# Fitting a minibinder to a DUF429 domain protein

The surface this binder covers is a patchwork of short helices and loops on a DUF429 domain-containing protein from Actinomycetota. Lysines and arginines ring the patch, while serines, an alanine and a glutamine fill its middle. The binder, 94 residues long, meets it mainly with its first and third helices.

Target sequence: MYAGVDGCKKGWVGFVLPGQRLVEGCTSFADMAGQLADLGVTTIGVDMPIGPPQTGERECDLLVKKALGPKGSSLFITPTRAALACATQAEATRLNKELGGAGVSAQAFSLRHKIAEVTDAGVEGLIEVHPELTFHVLGTPRFSKRTWAGVRERLAILQAQGLDPWAWKSAGWAAVDDTLDAAAAAITAMRYGESRAIAYPADREGPCIWA

Starting binder: RYDEILEGVDQEDELAIRLFELYEAGEITADEMLEIVDEAVERLGFDEEDFSIEGFAEKLWDTWEAKIYYGDDFNPSAEAAAEFEALYADLLAR

Modelled complex:
């Protein structure tokens, strides 16, 4: 079985294949990973950086940002491990620049605890996924995911992959876009388990983002 | 008039990051951010593939959302949130 996981305001949301089952109510990634293991999930695609670099920038981030073209702004460059451990964004930026990276954005710094949850969980079968890259590879949506047109495009892409969003049962734990992103991550996890996923970088040297 | 702010900017992502930080610090207003974006598009000659106002706006929103959802000490007033939402809507209307 395969799962996709995305962050949400209250914690984490999961989506399991086959069966198209939402996993809701998890406030920590460790709880999510435990519940997925109990369901027999062997591959988890998570929408969170795995393996922040010691120095510089990850090649996978640069490649995916380029592949996304106009939607490249949806991806932030992952700061170094040391920068993510800083108490303030200003300290993180100074340290990241010293270590060969760029400034650390407010977005990236705000996510430092979620990144640490994933990194510290020690979960086997975990791959990094960027849902906008998954949607791009499968159907190249034109509109923002925050518009009705963009939601319709992404629903159509999921349906083309054999999913039936109209049958999903939800308690409303996560926002609609987080839920769709978890479903896209699950598709990549399934493609990965079936040896059909695309690696960025293609040579799989170092950290990879999968689609 | 915004030469220092625009120095070295070559893509929307970098501009969004820089302007959000200035806005959050109170160094520019919402109206000033709109002016700077308009000037950046005109003066820097961005290719449409390298810069879109929609991409800029979405990066700002992603940043705001991350701070609201996952940040340690980001608790804007209702007025500040309404101002930011209006700024986002104005950017999307452009």
């Amino acid at each position: 079985m395969y799962a996709g996981v995305d962050g949400c305001k209250k914690g984490w949301v999961g989506f399991v294949l086959p069966g198209q089952r939402l996993v809701e109510g998890c406030t920590s990634f460790a709880d999510m990973a435990g519940q997925l293991a109990d369901l027999g999930v062997t591959t988890i695609g998570v929408d969170m950086p795995i393996g922040p670099p010691q120095t510089g920038e990850r090649e996978c981030d640069l490649l995916v940002k380029k592949a996304l073209g106009p939607k490249g702004s949806s991806l932030f460059i992952t700061p170094t491990r040391a920068a993510l451990a800083c108490a303030t964004q200003a300290e993180a930026t100074r340290l990241n620049k010293e270590l060969g990276g760029a400034g650390v954005s407010a977005q990236a710094f705000s996510l430092r605890h979620k990144i640490a949850e994933v990194t510290d969980a020690g979960v086997e079968g975990l791959i990094e996924v960027h849902p906008e890259l998954t949607f791009h590879v499968l159907g190249t949506p034109r509109f923002s995911k925050r518009t009705w047109a963009g939601v319709r495009e992404r629903l159509a892409i999921l349906q083309a992959q054999g999913l039936d969003p109209w049958a999903w049962k939800s308690a409303g734990w996560a926002a609609v876009d987080d839920t769709l992103d978890a479903a896209a991550a699950a598709i990549t996890a399934m493609r990965y388990g079936e040896s059909r996923a695309i690696a960025y970088p293609a040579d799989r040297e170092g950290p990879c983002i999968w689609a | 008039r915004y030469d220092e702010i625009l120095e070295g900017v070559d893509q929307e992502d970098e501009l969004a990051i820089r302007l959000f930080e200035l806005y959050e610090a109170g160094e520019i207003t919402a109206d000033e951010m709109l002016e700077i974006v308009d000037e950046a598009v005109e003066r820097l000659g961005f290719d449409e593939e390298d810069f879109s106002i929609e991409g800029f706006a979405e990066k700002l929103w992603d940043t705001w959302e991350a701070k609201i959802y996952y940040g340690d000490d980001f608790n804007p007033s209702a007025e500040a949130a309404a101002e930011f939402e209006a700024l986002y809507a104005d950017l999307l209307a452009r």

At the outset, the binder's helix 3 stretches from target Ser144 and Arg146, across Ala106 and Gln107, to Cys8 and Lys9. Helix 1 lies against target Lys65, Ser73, Gln89, Ser105 and Ala106.

Every structure and binding outcome here comes from computation, not measurement. Each variant is made from the best design so far, the current lead, and compared with it.

## 1. Asp62 and Asp72

Is binding gained or reduced with p.Asp62Glu and p.Asp72Leu? Sharply reduced, the prediction says.

In the starting binder, Asp62 on helix 3 forms a salt bridge with target Arg146, and Asp72, in the following loop, forms one with target Arg112. Glutamate keeps the charge but pushes it one carbon farther out, while leucine removes it altogether. The variant has no reliably modelled position on the target. Disturbing both bridges could explain that, though the blame cannot be divided.

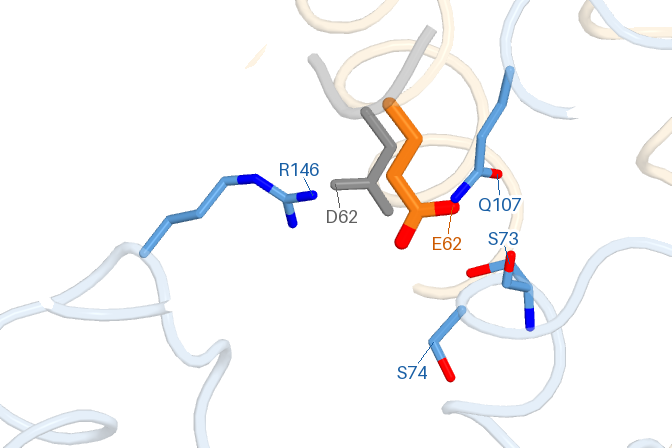
The p.Asp62Glu substitution near target Ser73, Gln107 and Arg146, with the old side chain in gray, the new one in orange and target residues in blue. In every panel, a dashed line is a polar contact in that particular model; a bond that most other predictions lack is treated as absent in the text.

## 2. Thr63 and Lys67

Could p.Thr63Val with p.Lys67Arg boost the binder's affinity? No, predicted binding falls steeply.

These binder residues sit one turn apart on helix 3. Both rest on target Ala106, and Thr63 also touches Gln107. Valine trades a hydroxyl for a methyl, and arginine brings a broader charged tip. Since no dependable pose emerges, we can only guess that this spot is particular about shape or polarity.

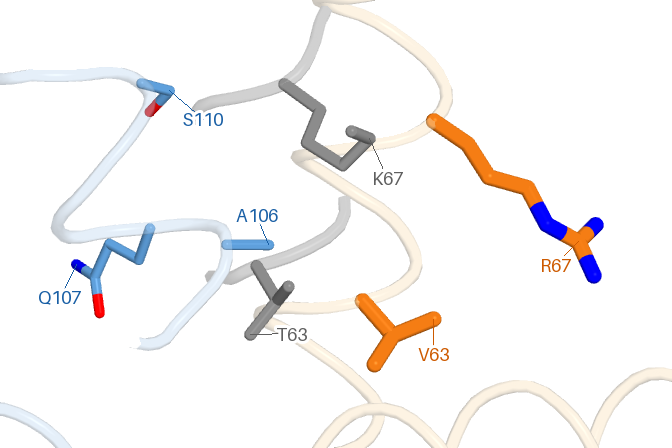
The p.Thr63Val and p.Lys67Arg substitutions beside target Ala106, Gln107 and Ser110.

## 3. Lys67 and Asp72

Is it correct to say that p.Lys67Glu with p.Asp72Glu outperforms the current lead? No, it is predicted to underperform by a wide margin.

One substitution reverses the charge of the binder residue lying on target Ala106. The other lengthens the acid that pairs with target Arg112. Again the binder cannot be placed with confidence. Either change could be responsible, and an overall positive rim evidently does not guarantee that extra negative charge will help.

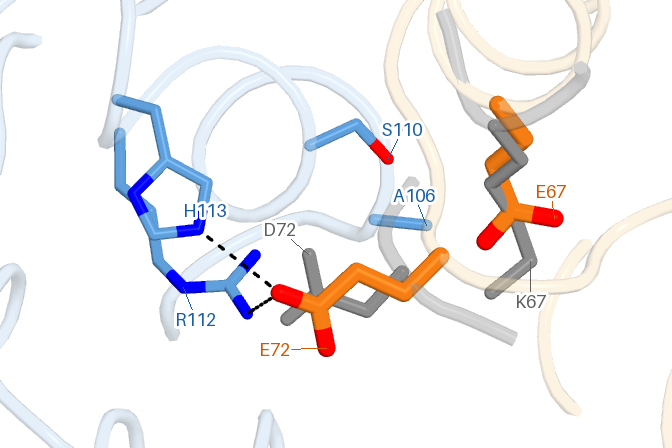
The p.Lys67Glu and p.Asp72Glu substitutions with target Ala106, Ser110, Arg112 and His113.

## 4. Lys59 and Glu65

Do p.Lys59Phe and p.Glu65Asp strengthen or weaken binding? They weaken it in the prediction.

Lys59, on the binder's helix 3, hydrogen-bonds to target Gln107 and the backbone of Ser73. Phenylalanine lies against target Ser73 and Ser105 but can make neither bond. Nearby, binder Gly55 loses its backbone hydrogen bond to Ser73, and binder Thr63 slips off Gln107.

The binder's new Asp65 keeps the salt bridge to target Arg146 and is no longer close to the like-charged Asp177. That makes the lost hydrogen bonds the likelier cause, although neither substitution is tested alone.

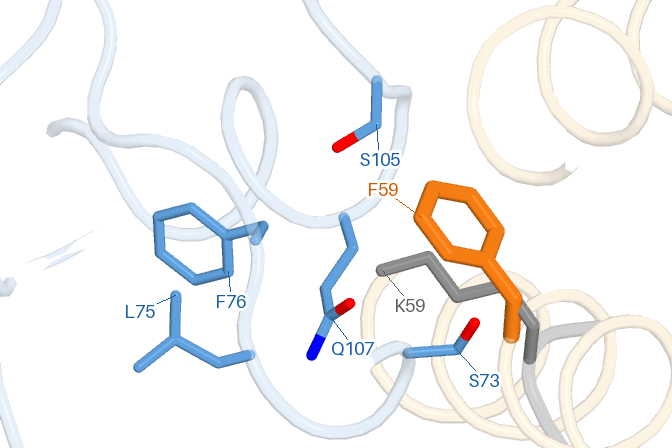
The p.Lys59Phe substitution among target Ser73, Leu75, Phe76, Ser105 and Gln107.

## 5. Tyr23

Could p.Tyr23Phe improve the binder's hold? No, the computed binding is weaker.

This removes one hydroxyl from helix 1, and neither ring makes steady contact with the target. Elsewhere, binder Thr63 loses its contact with target Gln107. The hydroxyl may support the binder's own structure, but the contacts offer little explanation.

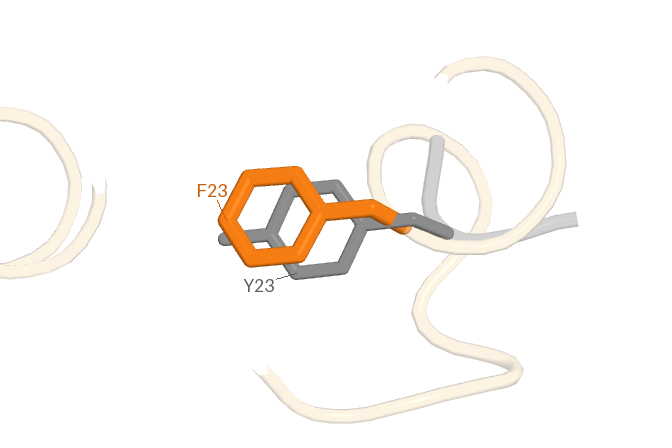
The p.Tyr23Phe substitution, with no target residue near enough to draw.

## 6. Asp10 and Glu58

Does the variant carrying p.Asp10Glu and p.Glu58Asp outperform the current lead? Yes, it is predicted to bind better, and both substitutions carry forward.

Binder position 10, in the loop before helix 1, has no steady target contact with either acid at this stage. On helix 3, Glu58 touches and hydrogen-bonds to target Ser144 and forms a salt bridge with Arg146. The shorter Asp58 keeps only the hydrogen bond.

Binder Asp62 and Glu65 already pair with that arginine, so a third acid may be dispensable. Still, the contacts do not explain the gain, and either substitution could supply it.

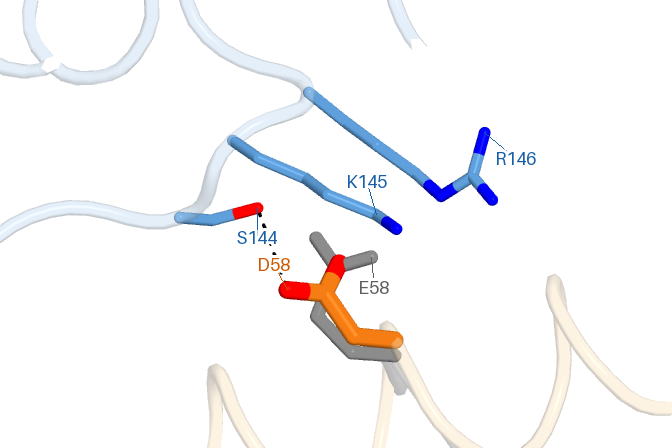
The p.Glu58Asp substitution next to target Ser144, Lys145 and Arg146.

## 7. Asp50

Is binding gained or reduced with p.Asp50Glu? Neither; the prediction is about the same, so the current lead stays.

Position 50 lies in the binder loop before helix 3, and neither acid engages the target steadily. With the charge preserved and no partner to line up with, an extra carbon probably matters little.

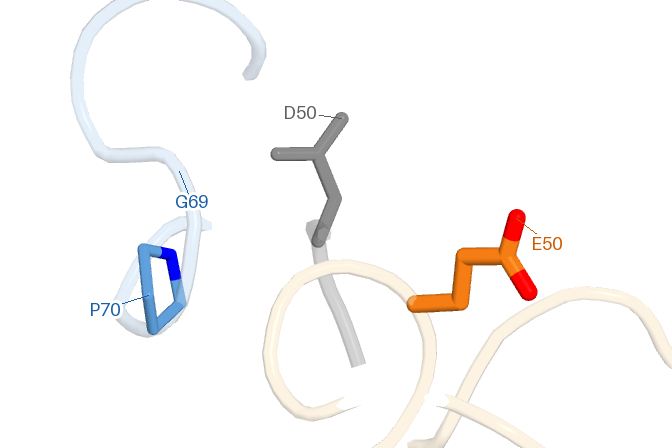
The p.Asp50Glu substitution with target Gly69 and Pro70.

## 8. Asp13

Could p.Asp13Ser boost affinity? No, it brings a large predicted loss.

Asp13, on the binder's helix 1, forms a salt bridge with target Lys65 and sits against Ser73. Serine preserves the Ser73 contact but has no charge to offer the lysine. Because this is the only substitution, the result suggests that the salt bridge is an important anchor for helix 1 in this design.

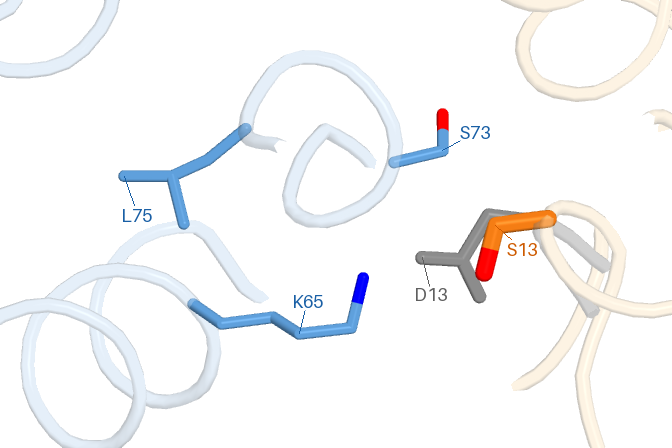
The p.Asp13Ser substitution near target Lys65, Ser73 and Leu75.

## 9. Tyr69

Is it fair to say that p.Tyr69Asp outperforms the current lead? It is: predicted binding improves, and Asp69 is kept.

At the end of the binder's helix 3, Tyr69 leans on target Lys9. Aspartate holds that contact with a much smaller side chain, so the ring appears unnecessary. A negative charge beside the lysine plausibly adds attraction, although no salt bridge is seen.

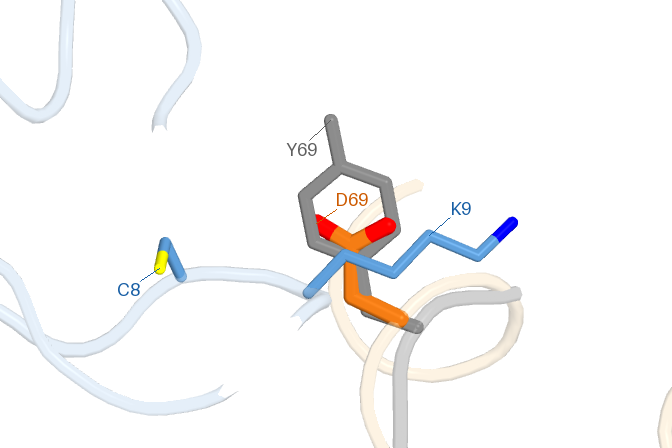
The p.Tyr69Asp substitution beside target Cys8 and Lys9.

## 10. Ile17 and Ile53

Is binding gained or reduced with p.Ile17Asp and p.Ile53Leu? Gained, according to the prediction, and this variant becomes the current lead.

On the binder's helix 1, Ile17 simply rests on target Ser105. Asp17 touches both Ser105 and Ala106, and hydrogen-bonds to Gln89 and the Ala106 backbone. A carboxylate suits these amide groups, which an isoleucine side chain cannot bond with. Position 53, on helix 3, has no steady target contact before or after.

The binder's N-terminal loop also engages. Its Gly8 backbone bonds to target Lys97, while its Gln11 touches target Ala102 and bonds to the Gly103 backbone. In exchange, binder Asp13 leaves Lys65 and Ser73, and binder Phe20 leaves Ala106. Asp17 is the more visible contributor, but Leu53 may share the credit.

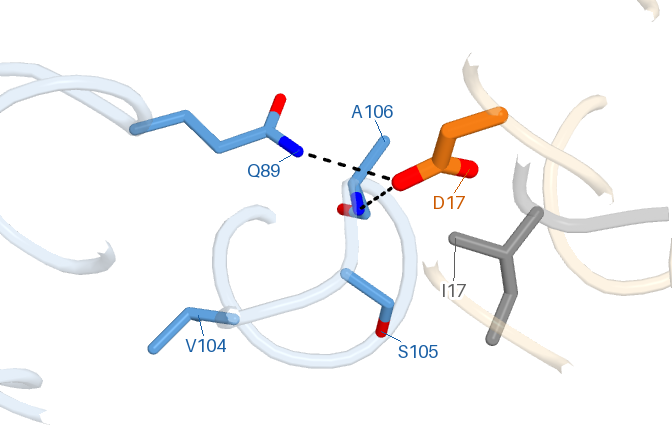
The p.Ile17Asp substitution with target Gln89, Val104, Ser105 and Ala106.

## 11. Arg43

Could p.Arg43Gln tighten binding? No, it is expected to loosen it.

Position 43 is on the binder's helix 2 and makes no steady target contact as either residue. Even so, the new contacts of binder Gly8 and Gln11 vanish, and Asp13 and Phe20 regain their earlier partners. Arg43 may help organize the acid-rich binder, an indirect role that the interface contacts cannot confirm.

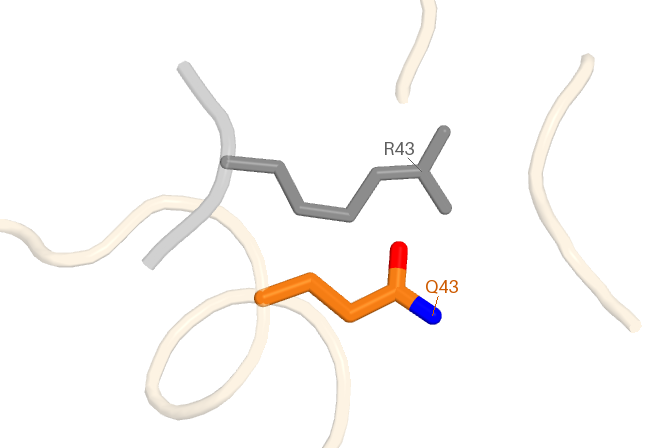
The p.Arg43Gln substitution, with the old binder laid onto the new pose and no target residue close enough to show.

## 12. Glu21 and Tyr23

Does combining p.Glu21Ala with p.Tyr23Phe beat the current lead? No, the pair is predicted to underperform.

Binder Glu21 hydrogen-bonds to target Gln89 in the starting design, but in the current lead neither of these helix 1 positions has a steady target contact. Nor do their replacements. The losses come elsewhere: the hydrogen bonds from binder Gly8 and Gln11, and the contact between binder Thr63 and target Ala106. The effect looks indirect, and this pair cannot tell us which substitution drives it.

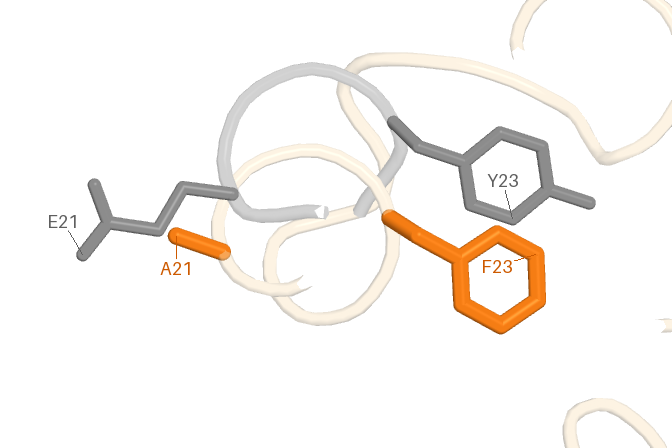
The p.Glu21Ala and p.Tyr23Phe substitutions, with no target residue within drawing range.

## 13. Leu87

Is binding gained or reduced with p.Leu87Ala? Greatly reduced in the prediction.

Neither leucine nor alanine at this position on the binder's helix 4 has a steady target contact, yet binder Gly8 and Gln11 lose their hold on target Lys97, Ala102 and Gly103. Leucines often fill the space between helices, so trimming this one may loosen the fold that presents the binding face.

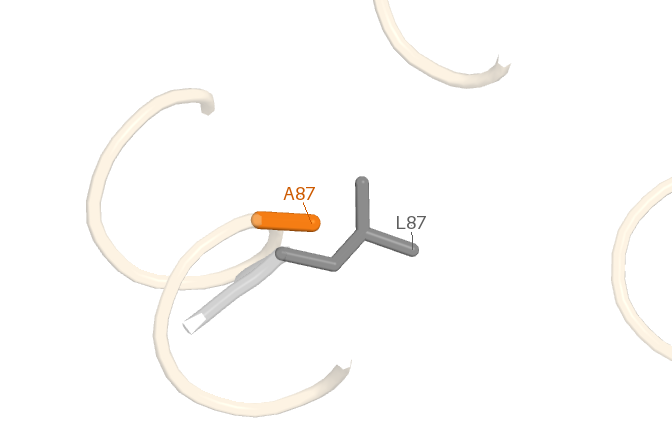
The p.Leu87Ala substitution, with no target residue nearby to draw.

## 14. Glu21

Could p.Glu21Ala on its own boost affinity? No, modelled binding drops.

The position has no steady target contact before or after, but binder Gly8 and Gln11 again let go. Binder Asp13 returns to target Lys65 and Ser73, and binder Glu54 picks up target Phe143, apparently without making up the difference. Removing Glu21 is therefore enough to lower the prediction, for reasons its own contacts leave open.

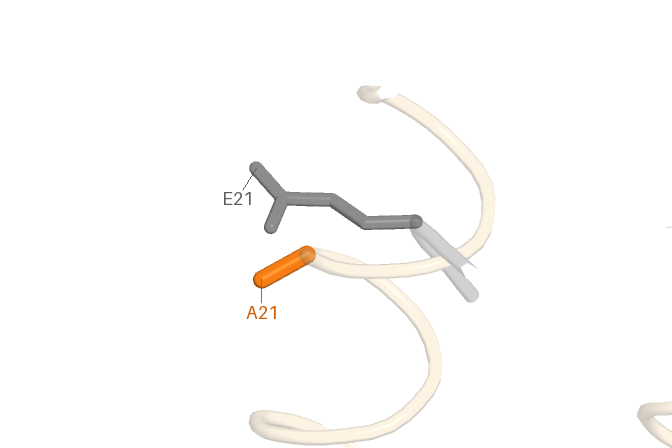
The p.Glu21Ala substitution alone, with no target residue close enough to include.

## 15. Asp17

Is it correct to say that p.Asp17His outperforms the current lead? No, it is predicted to fall far behind.

Histidine at this binder position keeps only the contact with target Ser105, giving up Ala106 and Gln89. Binder Gly8 and Gln11 disengage too. Contacts from the starting design return (binder Asp13 with Lys65, Phe20 with Ala106 and Glu21 with Gln89) but do not rescue it. Neither histidine nor isoleucine makes the two hydrogen bonds that aspartate does, which suggests a site suited to a compact, charged acceptor.

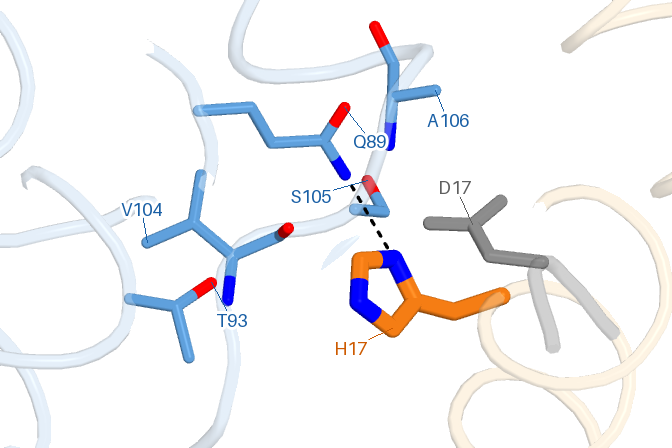
The p.Asp17His substitution among target Gln89, Thr93, Val104, Ser105 and Ala106.

## The resulting design and the target's preferences

The best design overall is variant 10, which carries p.Asp10Glu, p.Ile17Asp, p.Ile53Leu, p.Glu58Asp and p.Tyr69Asp. It is predicted to bind far better than the starting binder, with a confidently modelled interface.

Final binder: RYDEILEGVEQEDELADRLFELYEAGEITADEMLEIVDEAVERLGFDEEDFSLEGFADKLWDTWEAKIDYGDDFNPSAEAAAEFEALYADLLAR

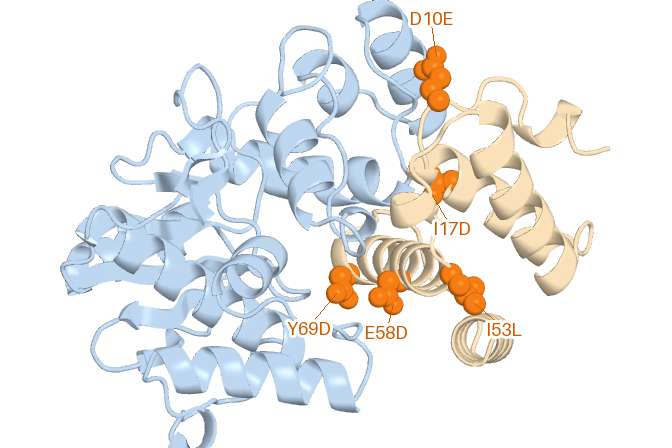
The final complex, with the target in pale blue, the binder in pale orange and side chains that differ from the start as orange spheres.

Around helix 1, the predictions favor aspartate at binder position 17, bonding to target Gln89 and the Ala106 backbone. They also favor an acid facing target Lys65, a role that passes from binder Asp13 to Glu12 in the final model. Binder Glu14 pairs with target Lys97, while Gly8, Glu10 and Gln11 meet Lys97, Ala102 and Gly103.

Along helix 3, the favored designs keep binder Lys59 as a hydrogen-bond donor to target Ser73 and Gln107, with Thr63 and Lys67 against Ala106. Binder Asp62 and Glu65 pair with Arg146, Asp72 pairs with Arg112, and Glu54 and Asp58 bond to Ser144. A small acid at binder position 69 suits target Lys9 despite the nearby Asp178. Binder Tyr70, never varied, lays its ring against target Gly7, Cys8, Ser110, Leu111 and Lys114.

The predictions argue against histidine at binder position 17 and, where Asp13 holds Lys65, against removing its charge. They also advise caution at positions 59, 62, 63, 65, 67 and 72, though these are only tested in pairs. Even positions off the interface need care, since replacing binder Glu21, Tyr23, Arg43 or, most severely, Leu87 lowers predicted binding.